# Minibinder edits against carboxymuconolactone decarboxylase

The target is carboxymuconolactone decarboxylase, or possibly one domain of it.

Target sequence: MLNNIDAREKGMALLKALHGDGAAQALVKDMEGLCPEFVDMSIEWALGGITVRPGLDLVTRELVVVASCVTLGHPVTQLRAHTHAAFAAGATRQQIIETILQLTFYAGGAAVRNGLVAIRDILGSPSPVVHSAVEHEGSGATNDEDRRKD

Starting binder: SEAEAEEEVMRQLLDTHKNQVRDMVNEIGVEFDIEELMGADDAEELEDLLDQFYDIAEEHFEEEGDDEGFEEFDEDHERLAAVIRRIIARANR

All structures and outcomes here are computed rather than measured, so every statement about binding is a prediction drawn from a modelled interface.

## The acidic edge of helix 4

Trial 1 makes Glu68His in helix 4 of the starting binder, where the glutamate has no lasting contact with the target. The variant comes out behind in the prediction and cannot be placed on the target with confidence. The edit removes a negative charge, but the contacts do not explain why that should matter. The starting binder remains the working design.

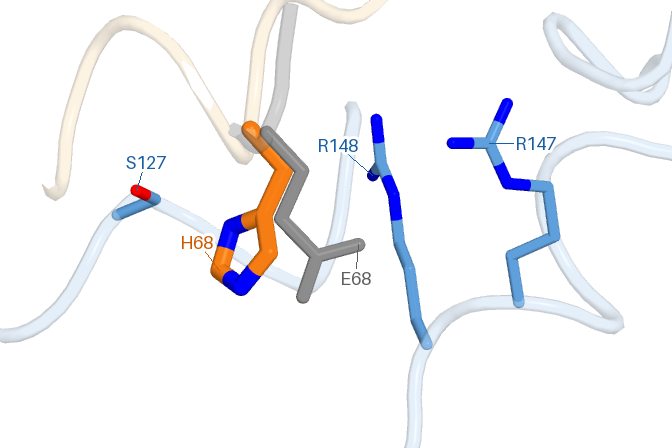
Glu68His laid onto the earlier design's pose near target Ser127, Arg147 and Arg148, with the old side chain gray, the new one orange and target residues blue. Throughout, dashed lines are the polar contacts of just the one model drawn; the text follows the consensus of the predictions, so the two can differ.

Trial 2, Glu75Asp, shortens a helix 4 side chain that brushes the target's Arg93 and the stretch from Leu123 to Pro126. In the prediction it comes out behind. Asp75 still grazes target Gly124 to Pro126 but no longer reaches Arg93 or Leu123. Helix 1 contacts also rearrange, with gains and losses that include the salt bridge from binder Glu8 to target Lys10. Since the charge is unchanged, the shorter reach may be what costs.

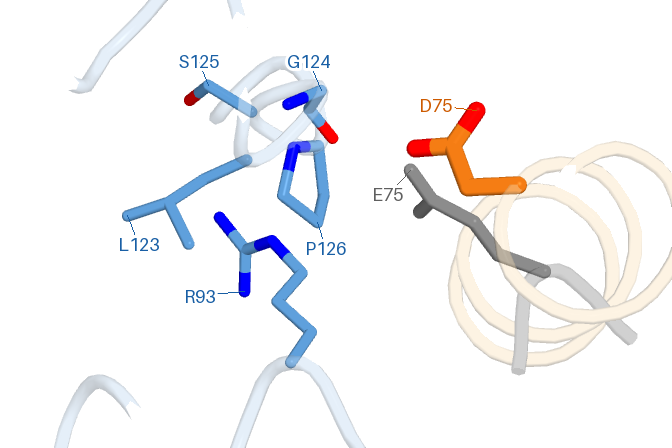
Glu75Asp beside target Arg93 and Leu123 to Pro126.

Trial 3 combines Glu6His/Glu75Ala. Glu6, in helix 1, only skims the target's Ala13, and Glu75 makes the light contacts just described. The pair falls far behind in the prediction, with no reliable binding arrangement. Two negative charges go at once, and neither edit can be blamed alone.

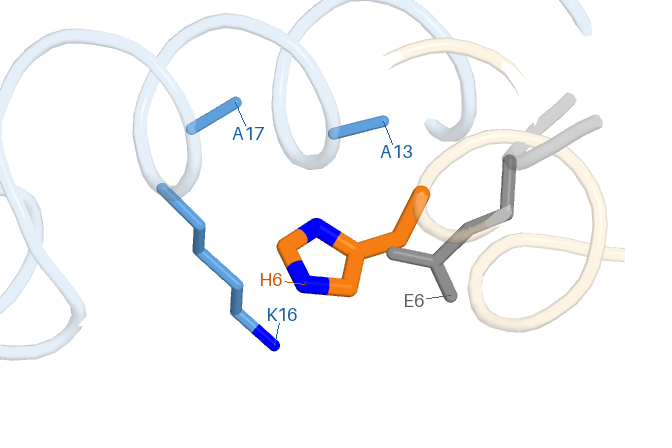
Glu6His near target Ala13, Lys16 and Ala17.

## The binding face of helix 1

Trial 4 is Thr16Leu/Asn19Asp. Thr16 rests against the target's Asp57 and Leu58 and hydrogen-bonds to the backbone of its Ala89, while Asn19 lightly touches the same Asp57. This variant comes out far behind in the prediction, and its placement is uncertain. Leucine is bulkier than threonine and has no hydroxyl, and the new aspartate could repel target Asp57. Either or both may contribute.

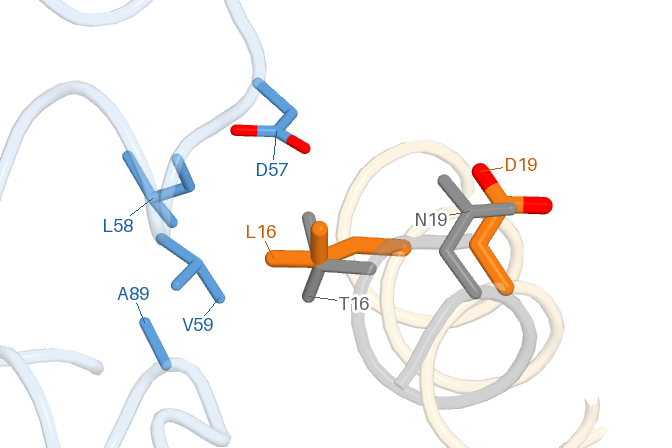
Thr16Leu/Asn19Asp with target Asp57, Leu58, Val59 and Ala89.

Trial 5, Leu13Glu/Glu68Gln, changes a leucine that lies against the target's Leu58, along with the helix 4 glutamate that has no steady partner. The prediction puts it far behind and yields no trustworthy pose. A carboxylate against a nonpolar surface is a plausible cause, because it gives up water without gaining a partner. However, replacing Glu68 was already unfavorable in trial 1, so the effects cannot be separated.

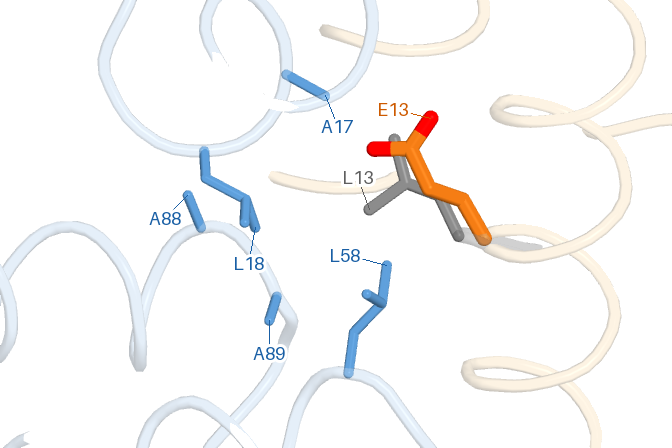
Leu13Glu among target Ala17, Leu18, Leu58, Ala88 and Ala89.

Trial 6 makes Val9Leu, where the valine nestles against the target's Ala13 and Leu14. It comes out far behind in the prediction, and the binder no longer settles into a dependable position. Both side chains are hydrophobic, so size or shape is the likely issue. The longer leucine may not fit where the two helices meet.

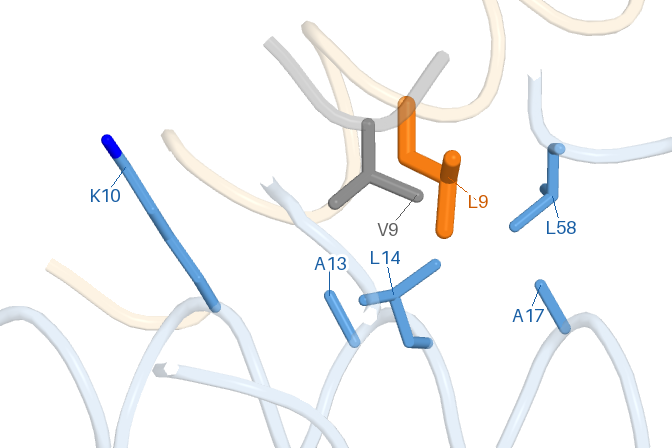
Val9Leu facing target Lys10, Ala13, Leu14, Ala17 and Leu58.

Trial 7, Gln12Leu, replaces a glutamine that hydrogen-bonds to the backbone of the target's Val52. The variant comes out ahead in the prediction and becomes the working design. Leu12 makes nonpolar contact with that valine, which suggests that covering this patch is worth more than the hydrogen bond. Elsewhere, binder Thr16 gains packing against target Ala89, and binder His17 bonds to the backbone of target Ala88. Binder Arg90 trades its salt bridge with target Asp21 for a bond to the backbone of target Ala13.

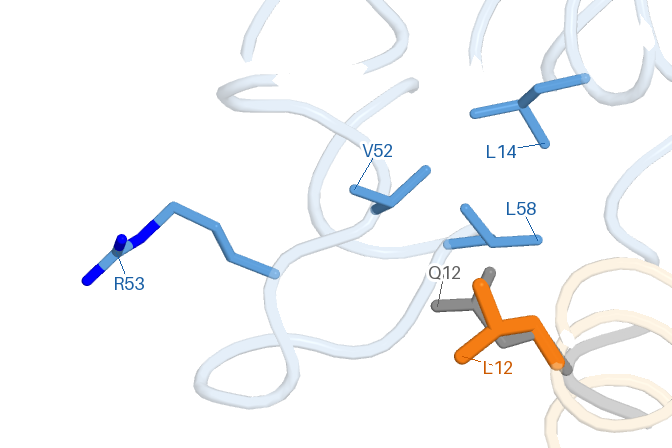
Gln12Leu with target Leu14, Val52, Arg53 and Leu58.

Trial 8 puts Asp23Tyr further along helix 1, at a position with no persistent target contact. This one comes out far ahead in the prediction and is carried forward alongside Leu12. Tyr23 lies against the target's Gln95, and the neighboring binder Met24 now meets target Thr92. Binder Arg90 returns to target Asp21, while the backbone bonds gained in trial 7 disappear. The large ring probably spans a gap that the short aspartate could not, extending the interface along the helix.

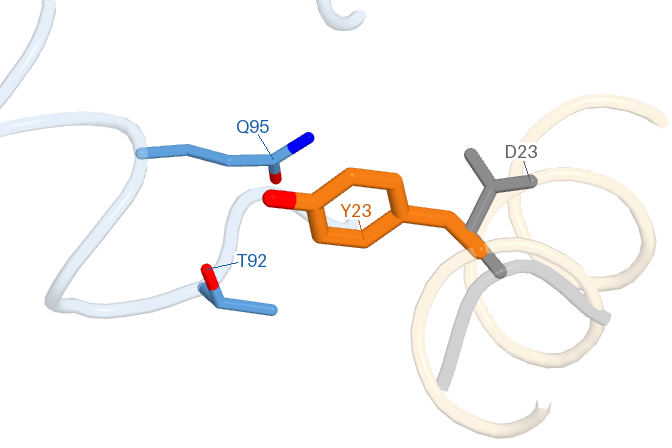
Asp23Tyr beside target Thr92 and Gln95.

## Helix 4 around target Phe87 and Gly90

Trial 9 is Leu80Ile, in a helix 4 residue that sits against the target's Gly90. The prediction has it about level, and the working design keeps leucine. Ile80 only grazes the glycine, but binder His17 gains a bond to the backbone of target Ala88, and binder Glu72 meets target Arg93. These gains may offset the looser fit.

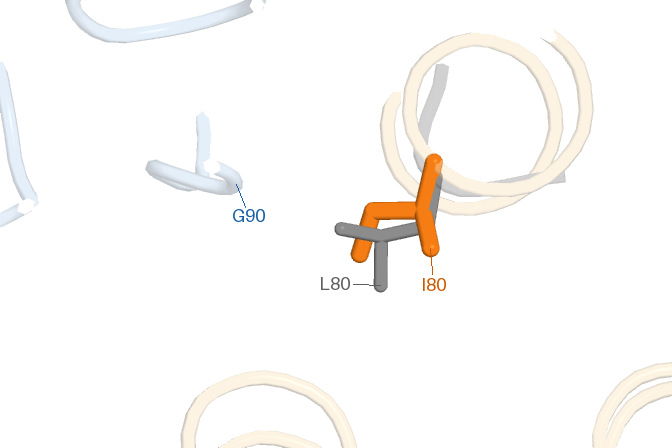
Leu80Ile next to target Gly90.

Trial 10 joins Glu6Met/Arg79Leu. Glu6 has only its glancing contact with target Ala13, whereas Arg79 lies along the target's Phe87 and hydrogen-bonds to the backbone of its Leu123. Together the edits come out behind in the prediction. Met6 contacts target Ala13 and Lys16, and Leu79 keeps Phe87 while adding target Pro126, Ser127 and Pro128. The arginine's hydrogen bond is gone, though, and binder Thr16 and His17 lose hold of target Ala89 as Thr16 turns toward target Asp57 and Leu58. The added nonpolar contact apparently does not repay these losses.

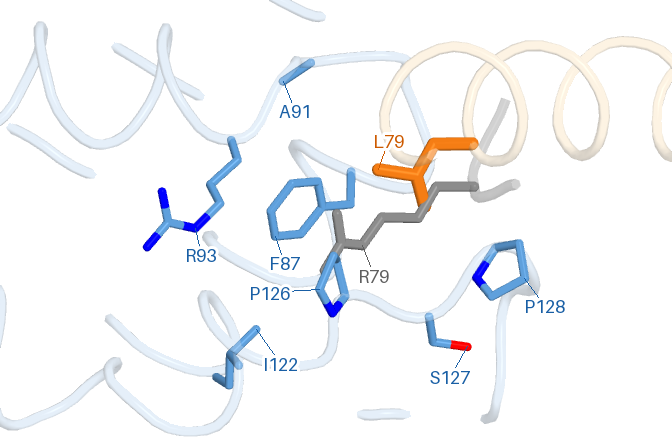
Arg79Leu with target Phe87, Arg93, Ile122 and Pro126 to Pro128.

Trial 11 makes Arg79Met alone, again replacing the side chain that touches target Phe87 and bonds to target Leu123. The prediction leaves it far behind. Met79 preserves the Phe87 contact but cannot donate the hydrogen bond, and a new bond from binder His17 to the backbone of target Ala88 does not compensate. Both nonpolar replacements point to a need for arginine's charged, hydrogen-bonding tip. The smaller drop in trial 10 could reflect leucine's extra contacts or the accompanying Met6.

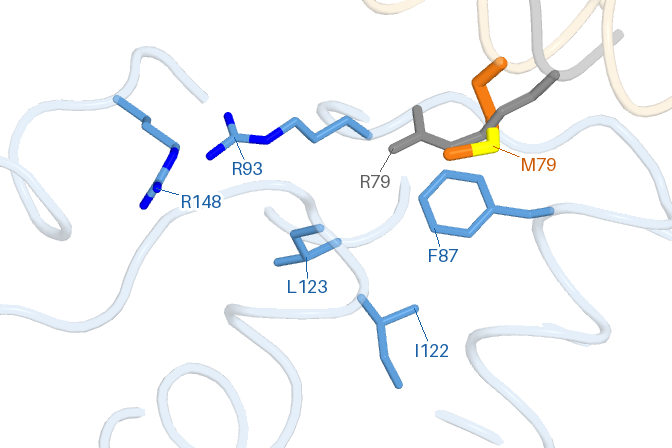
Arg79Met with target Phe87, Arg93, Ile122, Leu123 and Arg148.

## Helix 1 around target Leu58

Trial 12, Leu13Ile, alters the branching of the side chain that meets the target's Leu58. It comes out roughly even in the prediction and is not kept. Ile13 touches both Leu58 and Ala17 of the target, while binder Thr16 loses its packing against target Ala89. The site seems to accept either of these similarly sized hydrophobic residues.

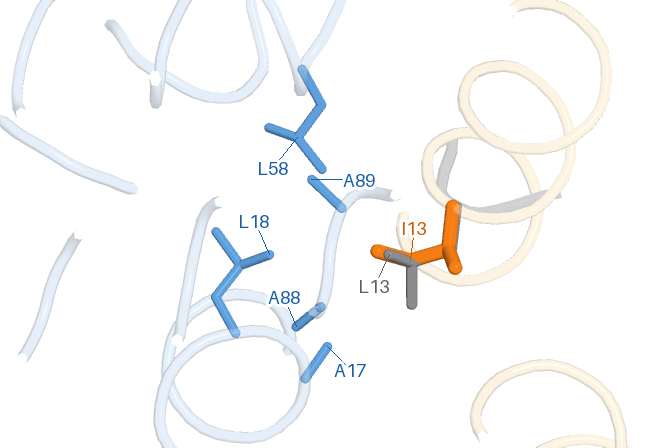
Leu13Ile among target Ala17, Leu18, Leu58, Ala88 and Ala89.

Trial 13 pairs Glu2Ala/Leu12Met. In the working design, Glu2 lies against the target's Glu9 and Leu12 against its Val52. The pair comes out ahead in the prediction, and both edits join Tyr23 in the working design. Ala2 makes a backbone hydrogen bond to target Glu9, and Met12 reaches target Leu58 as well as Val52, although binder Thr16 gives up its packing against target Ala89. Removing an acid from beside another acid could help, as could methionine's longer, flexible chain. Neither is tested alone.

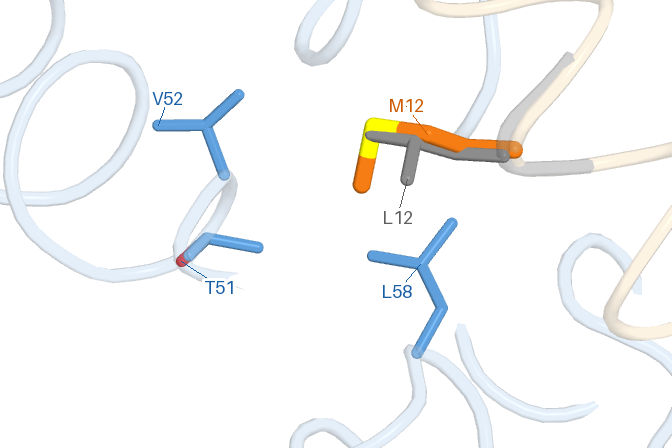
Leu12Met with target Thr51, Val52 and Leu58.

## Contacts around target Thr92

Trial 14 introduces Asp76Leu/Leu80Phe in helix 4. Asp76 touches the target's Thr92 and hydrogen-bonds to the backbone of its Arg93, and Leu80 covers its Gly90. The result is far behind in the prediction, with no dependable docking. Leucine cannot make the aspartate's bond, and phenylalanine may crowd a spot where the smaller isoleucine was tolerated. The share of each is unknown.

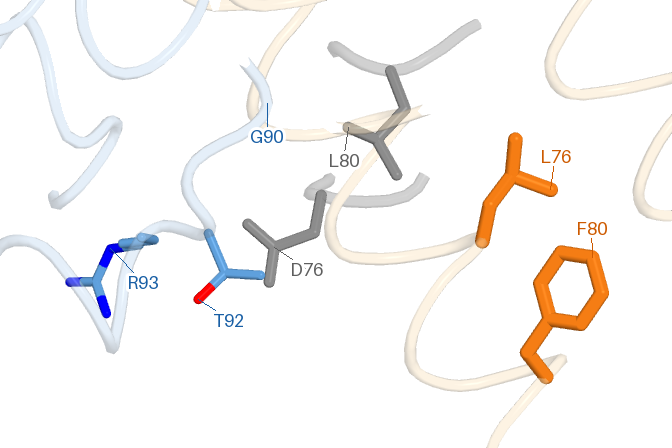
Asp76Leu/Leu80Phe laid onto the earlier design's pose, with target Gly90, Thr92 and Arg93.

Trial 15 is Asn19Asp/Met24Leu. Asn19 skims the target's Asp57, and Met24 rests on its Thr92. In the prediction this variant comes out behind. Leu24 keeps the Thr92 contact, while Asp19 brings a negative charge close to target Asp57. Repulsion would fit both this result and trial 4, but Asp19 never appears alone, so the leucine may also contribute.

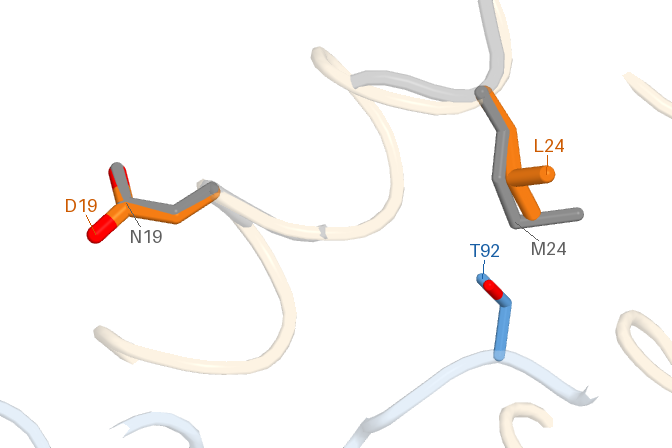
Asn19Asp/Met24Leu near target Thr92, with the old binder laid onto the new pose.

## The ends of the interface

Trial 16 makes Ala5Pro near the start of helix 1, where the alanine tucks against the target's Glu9 and Lys10. Proline comes out behind in the prediction. It keeps those contacts, and binder Val9 now also touches target Lys10. However, binder Ser1 and Ala2 lose their backbone bonds to target Glu9, and binder Glu8 loses its packing against Lys10. Proline has a rigid ring and no backbone NH, so it probably distorts the first turn of the helix.

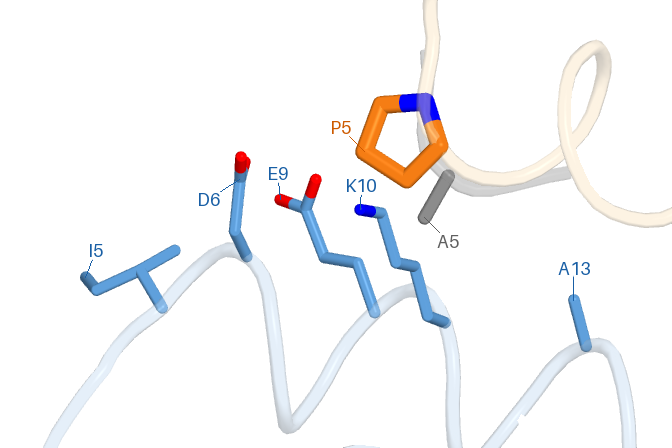
Ala5Pro with target Ile5, Asp6, Glu9, Lys10 and Ala13.

Trial 17 combines Asp76Asn/Arg86Tyr in helix 4. Asp76 contacts target Thr92 and the backbone of target Arg93, while Arg86 has no regular partner on the target. The prediction places the pair behind. Asn76 retains the aspartate's contacts, and Tyr86 finds none, but the pose shifts. Binder Val83 leaves target Ala88, and binder Arg90 loses its salt bridge to target Asp21, though binder His17 gains a bond to the Ala88 backbone. The contacts do not show which edit causes the shift.

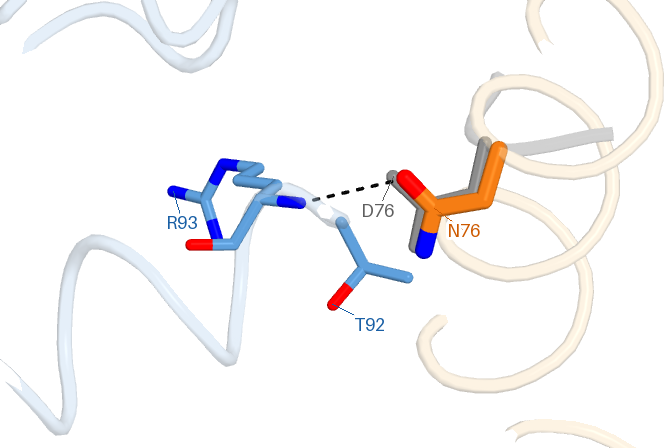
Asp76Asn near target Thr92 and Arg93, with the old binder laid onto the new pose.

## What the target wants from a binder

The best design overall is the one from trial 13, which differs from the start by Glu2Ala/Gln12Met/Asp23Tyr. It comes out far ahead of the starting binder in the prediction, with a confidently modelled interface.

Final binder: SAAEAEEEVMRMLLDTHKNQVRYMVNEIGVEFDIEELMGADDAEELEDLLDQFYDIAEEHFEEEGDDEGFEEFDEDHERLAAVIRRIIARANR

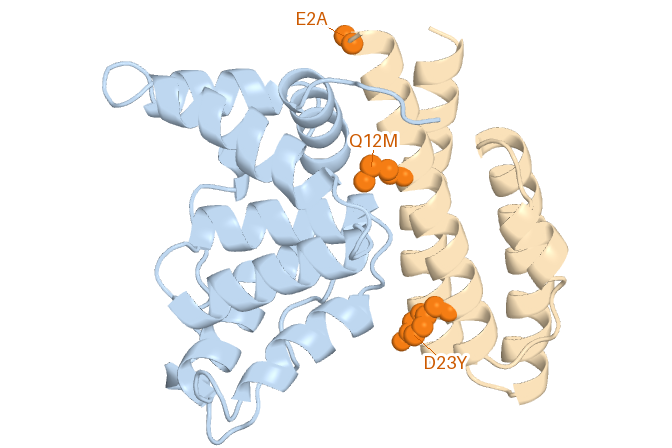
The final complex, with the target pale blue, the binder pale orange and the side chains that differ from the start as orange spheres.

The predictions favor a helix 1 whose nonpolar side chains match the space available. That means alanine at binder position 5, valine at 9, methionine or leucine at 12 against target Val52, and leucine or isoleucine at 13 near target Ala17 and Leu58. Tyrosine at 23, reaching target Thr92 and Gln95, gives the largest predicted gain.

The favored design also keeps polar contacts along the target's Ala89 to Gln95. Binder Thr16 bonds to target Ala89, binder Gln20 to target Gly90 and Gln95, and binder Asp76 to target Arg93, although none of these is tested alone. In helix 4, the predictions favor arginine at 79, against target Phe87 and the Leu123 backbone, and leucine or isoleucine at 80 over target Gly90. Salt bridges link binder Glu8, Glu72 and Arg90 to target Lys10, Arg93 and Asp21, respectively.

Single edits argue against leucine at binder position 9, proline at 5, methionine at 79, and disturbing Glu68 or Glu75 despite their slight or absent contacts. With less certainty, paired edits suggest avoiding acids at 13 and 19, nonpolar replacements at 16 and 76, and a bulky ring at 80.